How can a nanobody grip a surface made largely of small and polar residues? The site on this bacterial histidine kinase combined β-strands with glycine-containing loops, and offered many groups able to form hydrogen bonds. Water competes for such groups, so a binder has to match them in shape as well as in chemistry. Every structure and binding effect described here was predicted by computer, and none was measured.

Target sequence: MSELRELARGIHPAILTEEGLGAAVESAAGRSAVPVQVHIDLNGRMPEPVEATAYFVVTESLANVAKYAHASSVRVEVARRDGTLHVEVSDDGQGGADIGRGSGLRGLEDRVAAVGGRLRIESPMGNGTRVVAEIPSDA

Starting nanobody: QVQLVESGGGLVRTGGSLRLSCAASGSIDGGFFFKWYRQAPGLQREWIATIKRNGEPFYASSVEGRFTGSRENEETVYLYLNNLEPEDTAVYYCEVKLMSTWDSYWGQGTQVTVSS

Predicted complex (target, then binder):
Amino acid sequence: MSELRELARGIHPAILTEEGLGAAVESAAGRSAVPVQVHIDLNGRMPEPVEATAYFVVTESLANVAKYAHASSVRVEVARRDGTLHVEVSDDGQGGADIGRGSGLRGLEDRVAAVGGRLRIESPMGNGTRVVAEIPSDA
Amino acid sequence: QVQLVESGGGLVRTGGSLRLSCAASGSIDGGFFFKWYRQAPGLQREWIATIKRNGEPFYASSVEGRFTGSRENEETVYLYLNNLEPEDTAVYYCEVKLMSTWDSYWGQGTQVTVSS
Repeated sequence: MSELRELARGIHPAILTEEGLGAAVESAAGRSAVPVQVHIDLNGRMPEPVEATAYFVVTESLANVAKYAHASSVRVEVARRDGTLHVEVSDDGQGGADIGRGSGLRGLEDRVAAVGGRLRIESPMGNGTRVVAEIPSDA
Repeated sequence: QVQLVESGGGLVRTGGSLRLSCAASGSIDGGFFFKWYRQAPGLQREWIATIKRNGEPFYASSVEGRFTGSRENEETVYLYLNNLEPEDTAVYYCEVKLMSTWDSYWGQGTQVTVSS
């Protein structure tokens, strides 16, 4: 909860600033109560708003998994592909996430859009939840 | 490149039980989970159970309390159908969803017929 409020105010954890997005994502995954498989494919640093937004997508999605998904496993992928940063969080939980209701997903869409990105969410009942953000990564 | 085989369907009388199985084969990396569906004649395919990667099941309300899912190993799951009623007559399908690609693979289905 407090980490989300810090990101909303533009306050970032030191690991993101000092060690980059990959290290920050691994650290966040390591704190998750649900086992997380992490796949990082990044080359170099990106503009601070891009990195901060990607980190926010990961941490908000992991918080949603912890609160709502009843999942046993989560996969996080963060990869830079041809000028686009791909961020994906998927779980094996119950699905049925409602973007407009109490999950923070509306705030996530707004944050991603502010940096020129797109957010997609697939959460049919019984099918787990998949959150995908694609963010332009070049300044 | 993932193949699924369902088995265990058949004819049973009302109140009877069956065990369905779903076996996956092929190269499956990066984690996956199993889902069970059924399709009665003239109806859309209905999700009925999910078996999570750790083997824990959860169910649609229509079958909760009567059906039990379990995972034997990484590649095989069961669905125990108890207290069967004629309304449970359907083709039962298994799906594997890969967490790495979000791709789905389906079996051919196994027929369950419940007589009164």

Residues were numbered sequentially along each chain, without an antibody numbering scheme. Each mutant was made from, and compared with, the best design so far, called the reference.

The first mutant combined F33P, N54G and F58L, and came out far behind in the prediction. In the reference, binder F33 had rested against target D92 and N127, binder N54 had made a backbone hydrogen bond to target S72, and binder F58 had covered target G93, Q94 and G126. The mutant could not be placed reliably on the target. Glycines leave backbone exposed for flat rings to lie on, so lost aromatic packing was a plausible cause, although no substitution could be singled out.

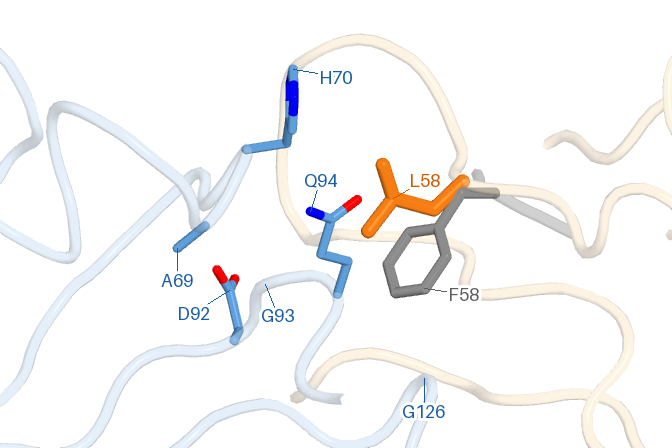
F58L near target H70, D92, G93, Q94 and G126, with the old side chain gray, the new one orange and the target's residues blue. These views use one predicted model apiece and draw its polar contacts as dashes; some don't hold up in repeat predictions, and the text doesn't count them.

With K52H, predicted binding was greatly reduced. This CDR2 lysine had hydrogen-bonded to the backbone of target H70 while lying along A71, S72 and D92. No dependable complex emerged with histidine, which is shorter and mostly neutral. It probably lacked both the reach for that bond and the charge to complement the aspartate.

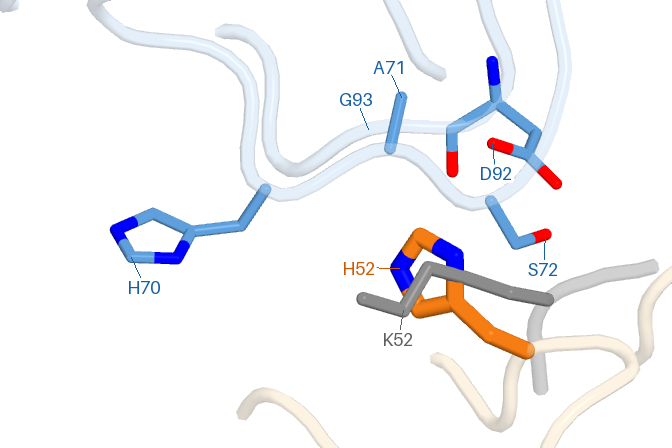
K52H beside target H70, A71, S72 and D92.

K52N, N54L and F58Y together made the modelled interaction much weaker. The original residues had engaged two target loops, including H70 to S72 and D92 to Q94, and the mutant's position was left uncertain. Shortening the lysine may again have mattered, but its effect could not be separated from the others.

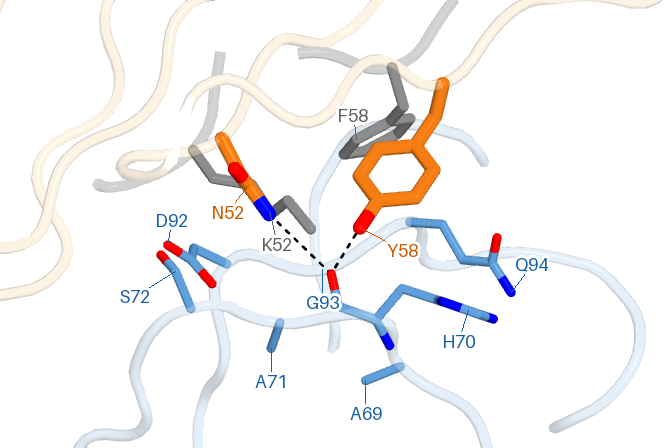
F58Y and K52N with target H70, A71, S72, D92, G93 and Q94.

N54S alone was expected to reduce affinity. Serine kept the backbone hydrogen bond to target S72 but no longer packed against that residue, and binder K52 lost its contact with target A71. The larger asparagine apparently helped seat CDR2 against this loop.

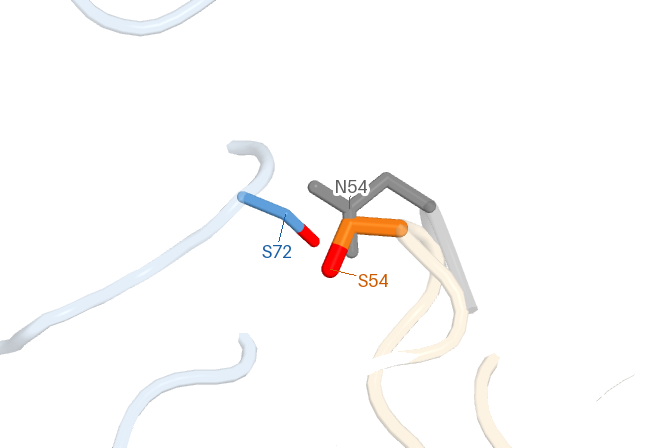
N54S next to target S72.

F33Y was far inferior by the score. The phenylalanine in CDR1 had lain against target D92 and N127, whereas tyrosine gave no trustworthy binding geometry. The two differ only by a hydroxyl, which suggested that the ring tip had little room or no suitable polar partner.

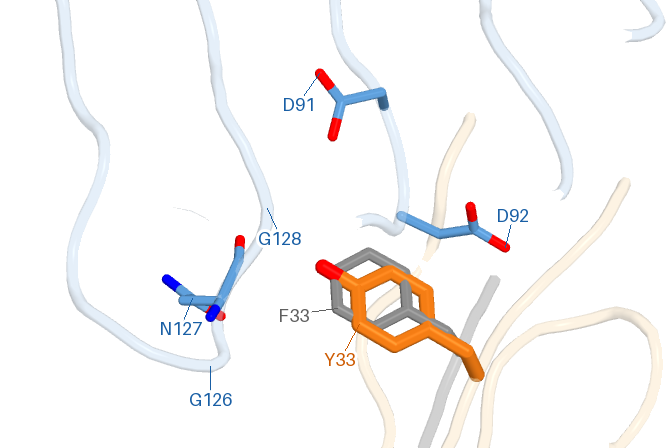
F33Y among target D91, D92, G126, N127 and G128.

G31R came out far behind in the prediction. Glycine had only grazed target Q37. Arginine packed against it and hydrogen-bonded to target S73, while binder R53 lost its own bond to that serine. One bond had merely replaced another, perhaps at the cost of confining and partly desolvating a flexible, charged side chain.

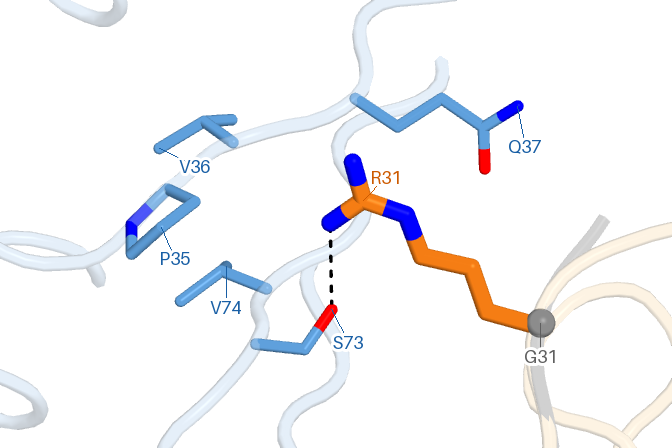
G31R with target P35, V36, Q37, S73 and V74.

E56D left predicted binding essentially unchanged, and the reference was retained. Neither acid made a lasting contact with the target, so shortening this CDR2 side chain presumably had little to disturb.

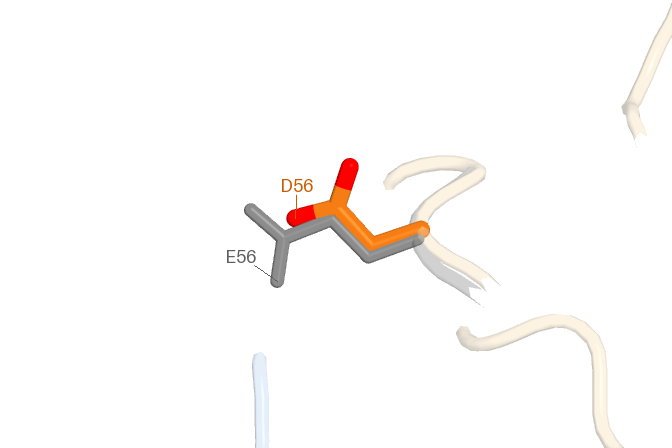
E56D, with no target residue near enough to be drawn.

On introducing G31K, the modelled interaction got much weaker. Where glycine had sat at the edge of target Q37, lysine yielded no reliable arrangement to inspect. Taken with arginine, it suggested that a long, positively charged side chain was poorly suited to this position.

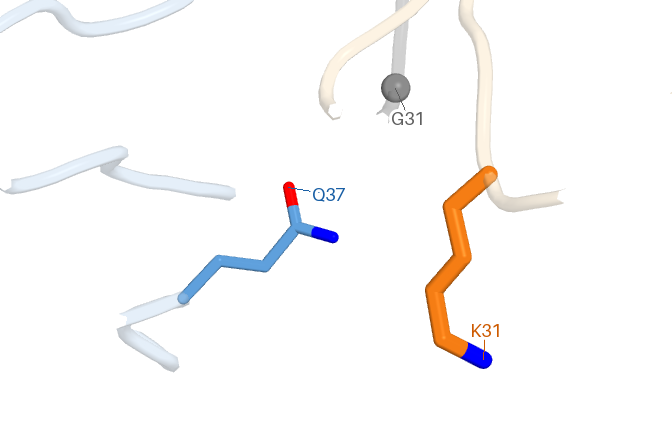
G31K near target Q37.

The mutant carrying G31F, K97R and M99L came out ahead in the prediction and became the reference. Binder F31 now spread across target Q37, S73, V74 and R75. In CDR3, R97 only brushed target N127, as lysine had. Binder L99 kept the backbone hydrogen bond to target S90 and packed against S73, S90 and D91. An uncharged ring covering the strands was an attractive explanation, and the nearby target R75 might have repelled the earlier cations at position 31. The gain, however, could be assigned only to the three substitutions together.

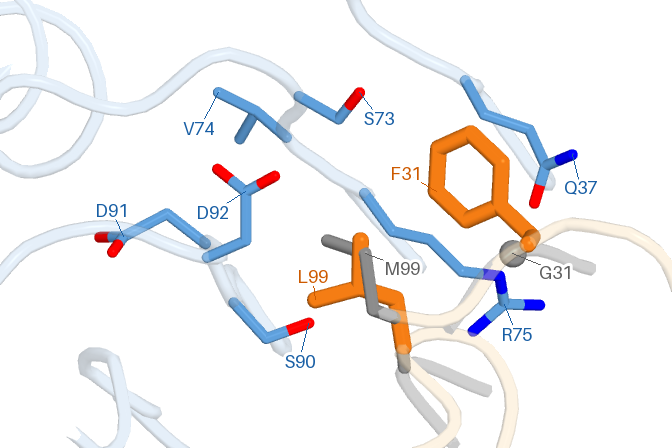
M99L and G31F with target Q37, S73, V74, R75, S90 and D91.

L99Y was expected to reduce affinity sharply. Tyrosine reached target D92 and hydrogen-bonded to it, but gave up the backbone bond to target S90. Binder F31 also lost contact with target S73, and binder S100 lost both its packing and its backbone bond to target R75. The bulky ring seemed to win its new bond by displacing its neighbours.

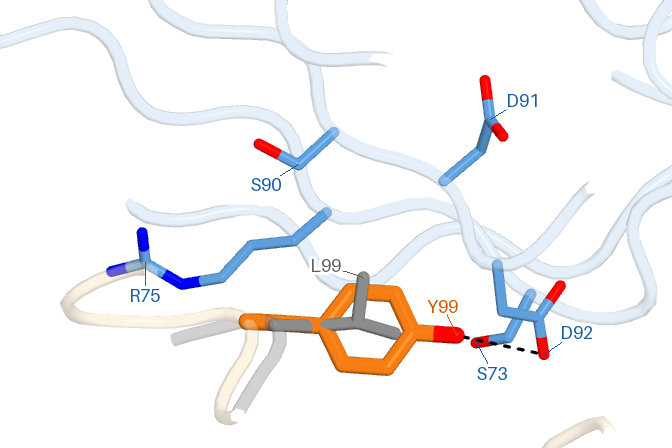
L99Y among target S73, R75, S90, D91 and D92.

Predicted binding was improved by R53Y, which was carried forward. Like arginine in the reference, tyrosine made backbone hydrogen bonds to target S72 and D92 and leaned on S73. The visible gain lay elsewhere: binder F31 added packing against target P35 and V36 and a backbone bond to Q37. Exchanging a flexible cation for a neutral ring may have let the adjacent CDR1 settle closer.

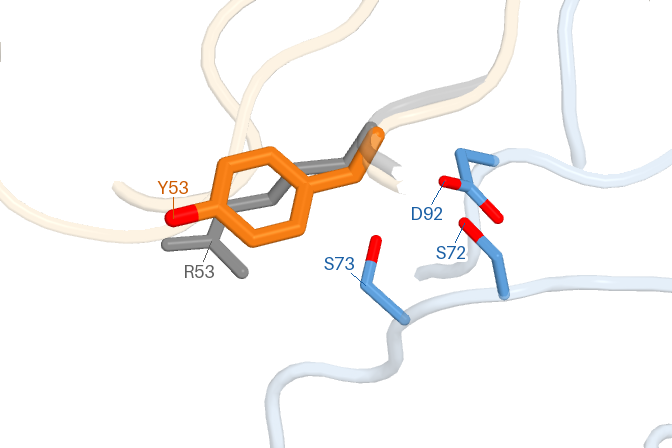
R53Y beside target S72, S73 and D92.

The combination of F31P, L99T and S100R was far inferior by the score. In the reference, these three binder positions had supplied packing as well as backbone hydrogen bonds to target Q37, S90 and R75, respectively. The mutant had no well-defined placement. Proline restricts the backbone, threonine offers less nonpolar surface than leucine, and arginine could have been repelled by target R75, so any of them might have contributed.

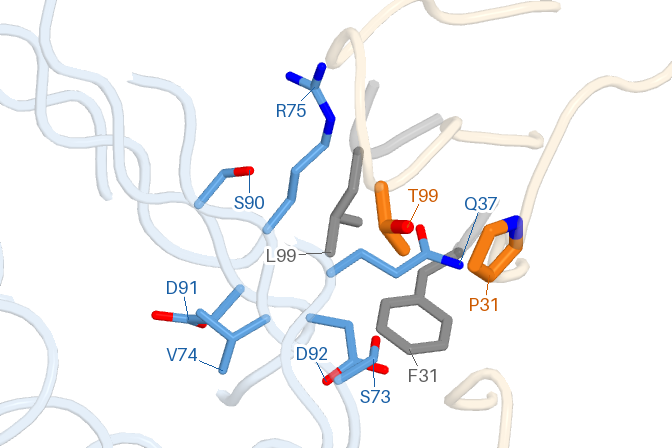
L99T and F31P laid onto the reference's pose, near target Q37, S73, V74, R75 and S90.

K35G made the modelled interaction stronger, and this mutant became the reference. The lysine had packed against target N127 and hydrogen-bonded to it. Glycine made no persistent contact, but binder E95 now bonded to that asparagine. Removing the lysine may have cleared space or released the glutamate from an internal charge pairing. Making a contact had not made the lysine indispensable.

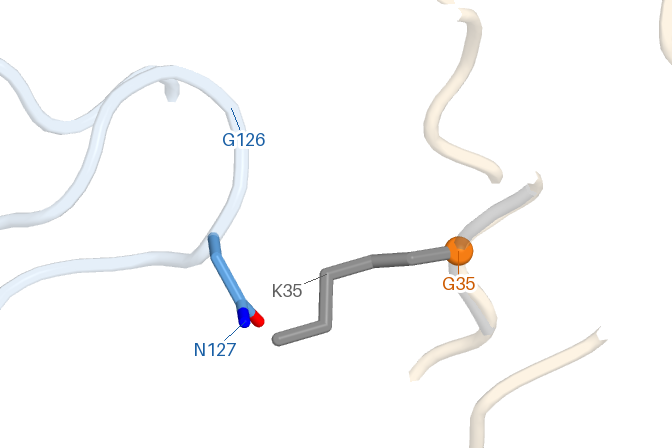
K35G near target G126 and N127.

With E95H, L99N and S100D, predicted binding fell steeply. Binder H95 scarcely reached target N127, to which glutamate had bonded. Binder N99 exchanged leucine's packing and backbone bond to target S90 for hydrogen bonds to target Q37 and R75, while binder D100 kept only its backbone bond to target R75. CDR1 shifted too: its F32 met target S73, D91 and D92, and its F31 lost packing against target P35, V36 and Q37. The new contacts apparently did not repay those lost, though the cause could not be narrowed to one substitution.

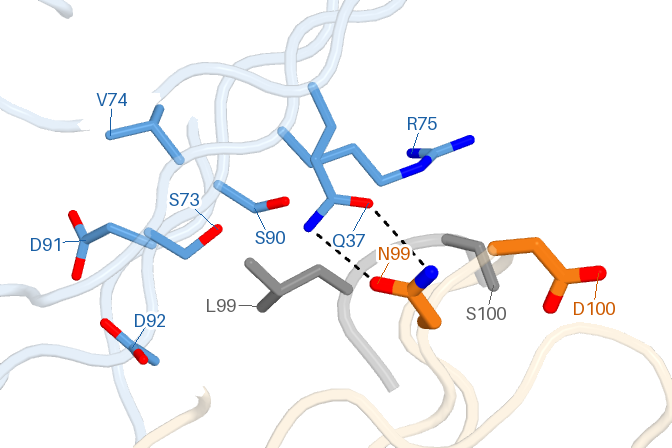
L99N and S100D with target Q37, S73, R75, S90 and D91.

Y53P came out far behind in the prediction. Both arginine and tyrosine had used their backbone here to bond to target S72 and D92, and with proline no credible complex was found. Proline has no amide hydrogen to donate and constrains the chain, so it probably disrupted that pairing.

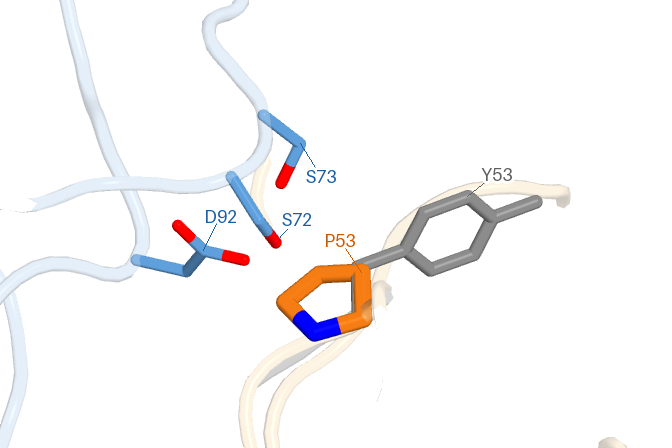
Y53P laid onto the reference's pose, beside target S72, S73 and D92.

Together, K52D, Y53L and R97S were expected to reduce affinity greatly. In the reference, binder K52 had bonded to the backbone of target H70, binder Y53 had rested on target S73, and binder R97 had by now formed a hydrogen bond to target N127. The mutant's binding mode was unresolved. An aspartate facing target D92 invited repulsion, but the lost ring and the shortened residue 97 were also possible causes.

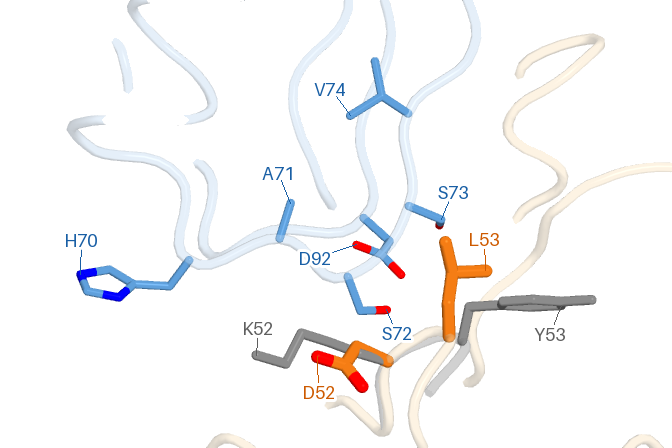
K52D and Y53L laid onto the reference's pose, with target H70, A71, S72, S73 and D92.

The best design overall carried G31F, K35G, R53Y, K97R and M99L. It came out far ahead of the starting nanobody in the prediction, and its interface was modelled with confidence.

Final sequence: QVQLVESGGGLVRTGGSLRLSCAASGSIDGFFFFGWYRQAPGLQREWIATIKYNGEPFYASSVEGRFTGSRENEETVYLYLNNLEPEDTAVYYCEVRLLSTWDSYWGQGTQVTVSS

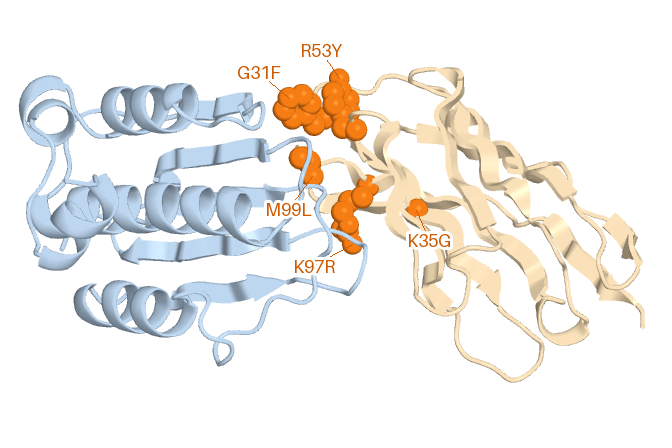
The whole final complex, with the target pale blue, the binder pale orange and the side chains that differ from the start as orange spheres.

Over the target's strands, the predictions favored uncharged packing supported by backbone hydrogen bonds. In the best design, binder F31 covered target P35 to Q37, S73 and V74, binder L99 lay between target R75 and S90, and the small binder S100 bonded to target R75. Against the loops, they favored the binder's long, cationic K52 near target H70 and D92, tyrosine at binder position 53 with its backbone free to bond, asparagine at 54 and phenylalanine at 33. Around target N127, they favored glycine at binder position 35, with the polar binder residues Y37, E95 and R97 providing hydrogen bonds. Binder W47, T50 and F58 also met target G126, and binder W102 packed on the strands and bonded to target E122, but none of these four was varied alone.

The predictions disfavored long cations at binder position 31, tyrosine at 33 or 99, histidine at 52, proline at 53 and serine at 54. Other replacements of K52, and small polar residues at 99, fared poorly as well, though only in combinations. An added hydrogen bond was generally a poor trade when it cost existing packing and backbone pairing.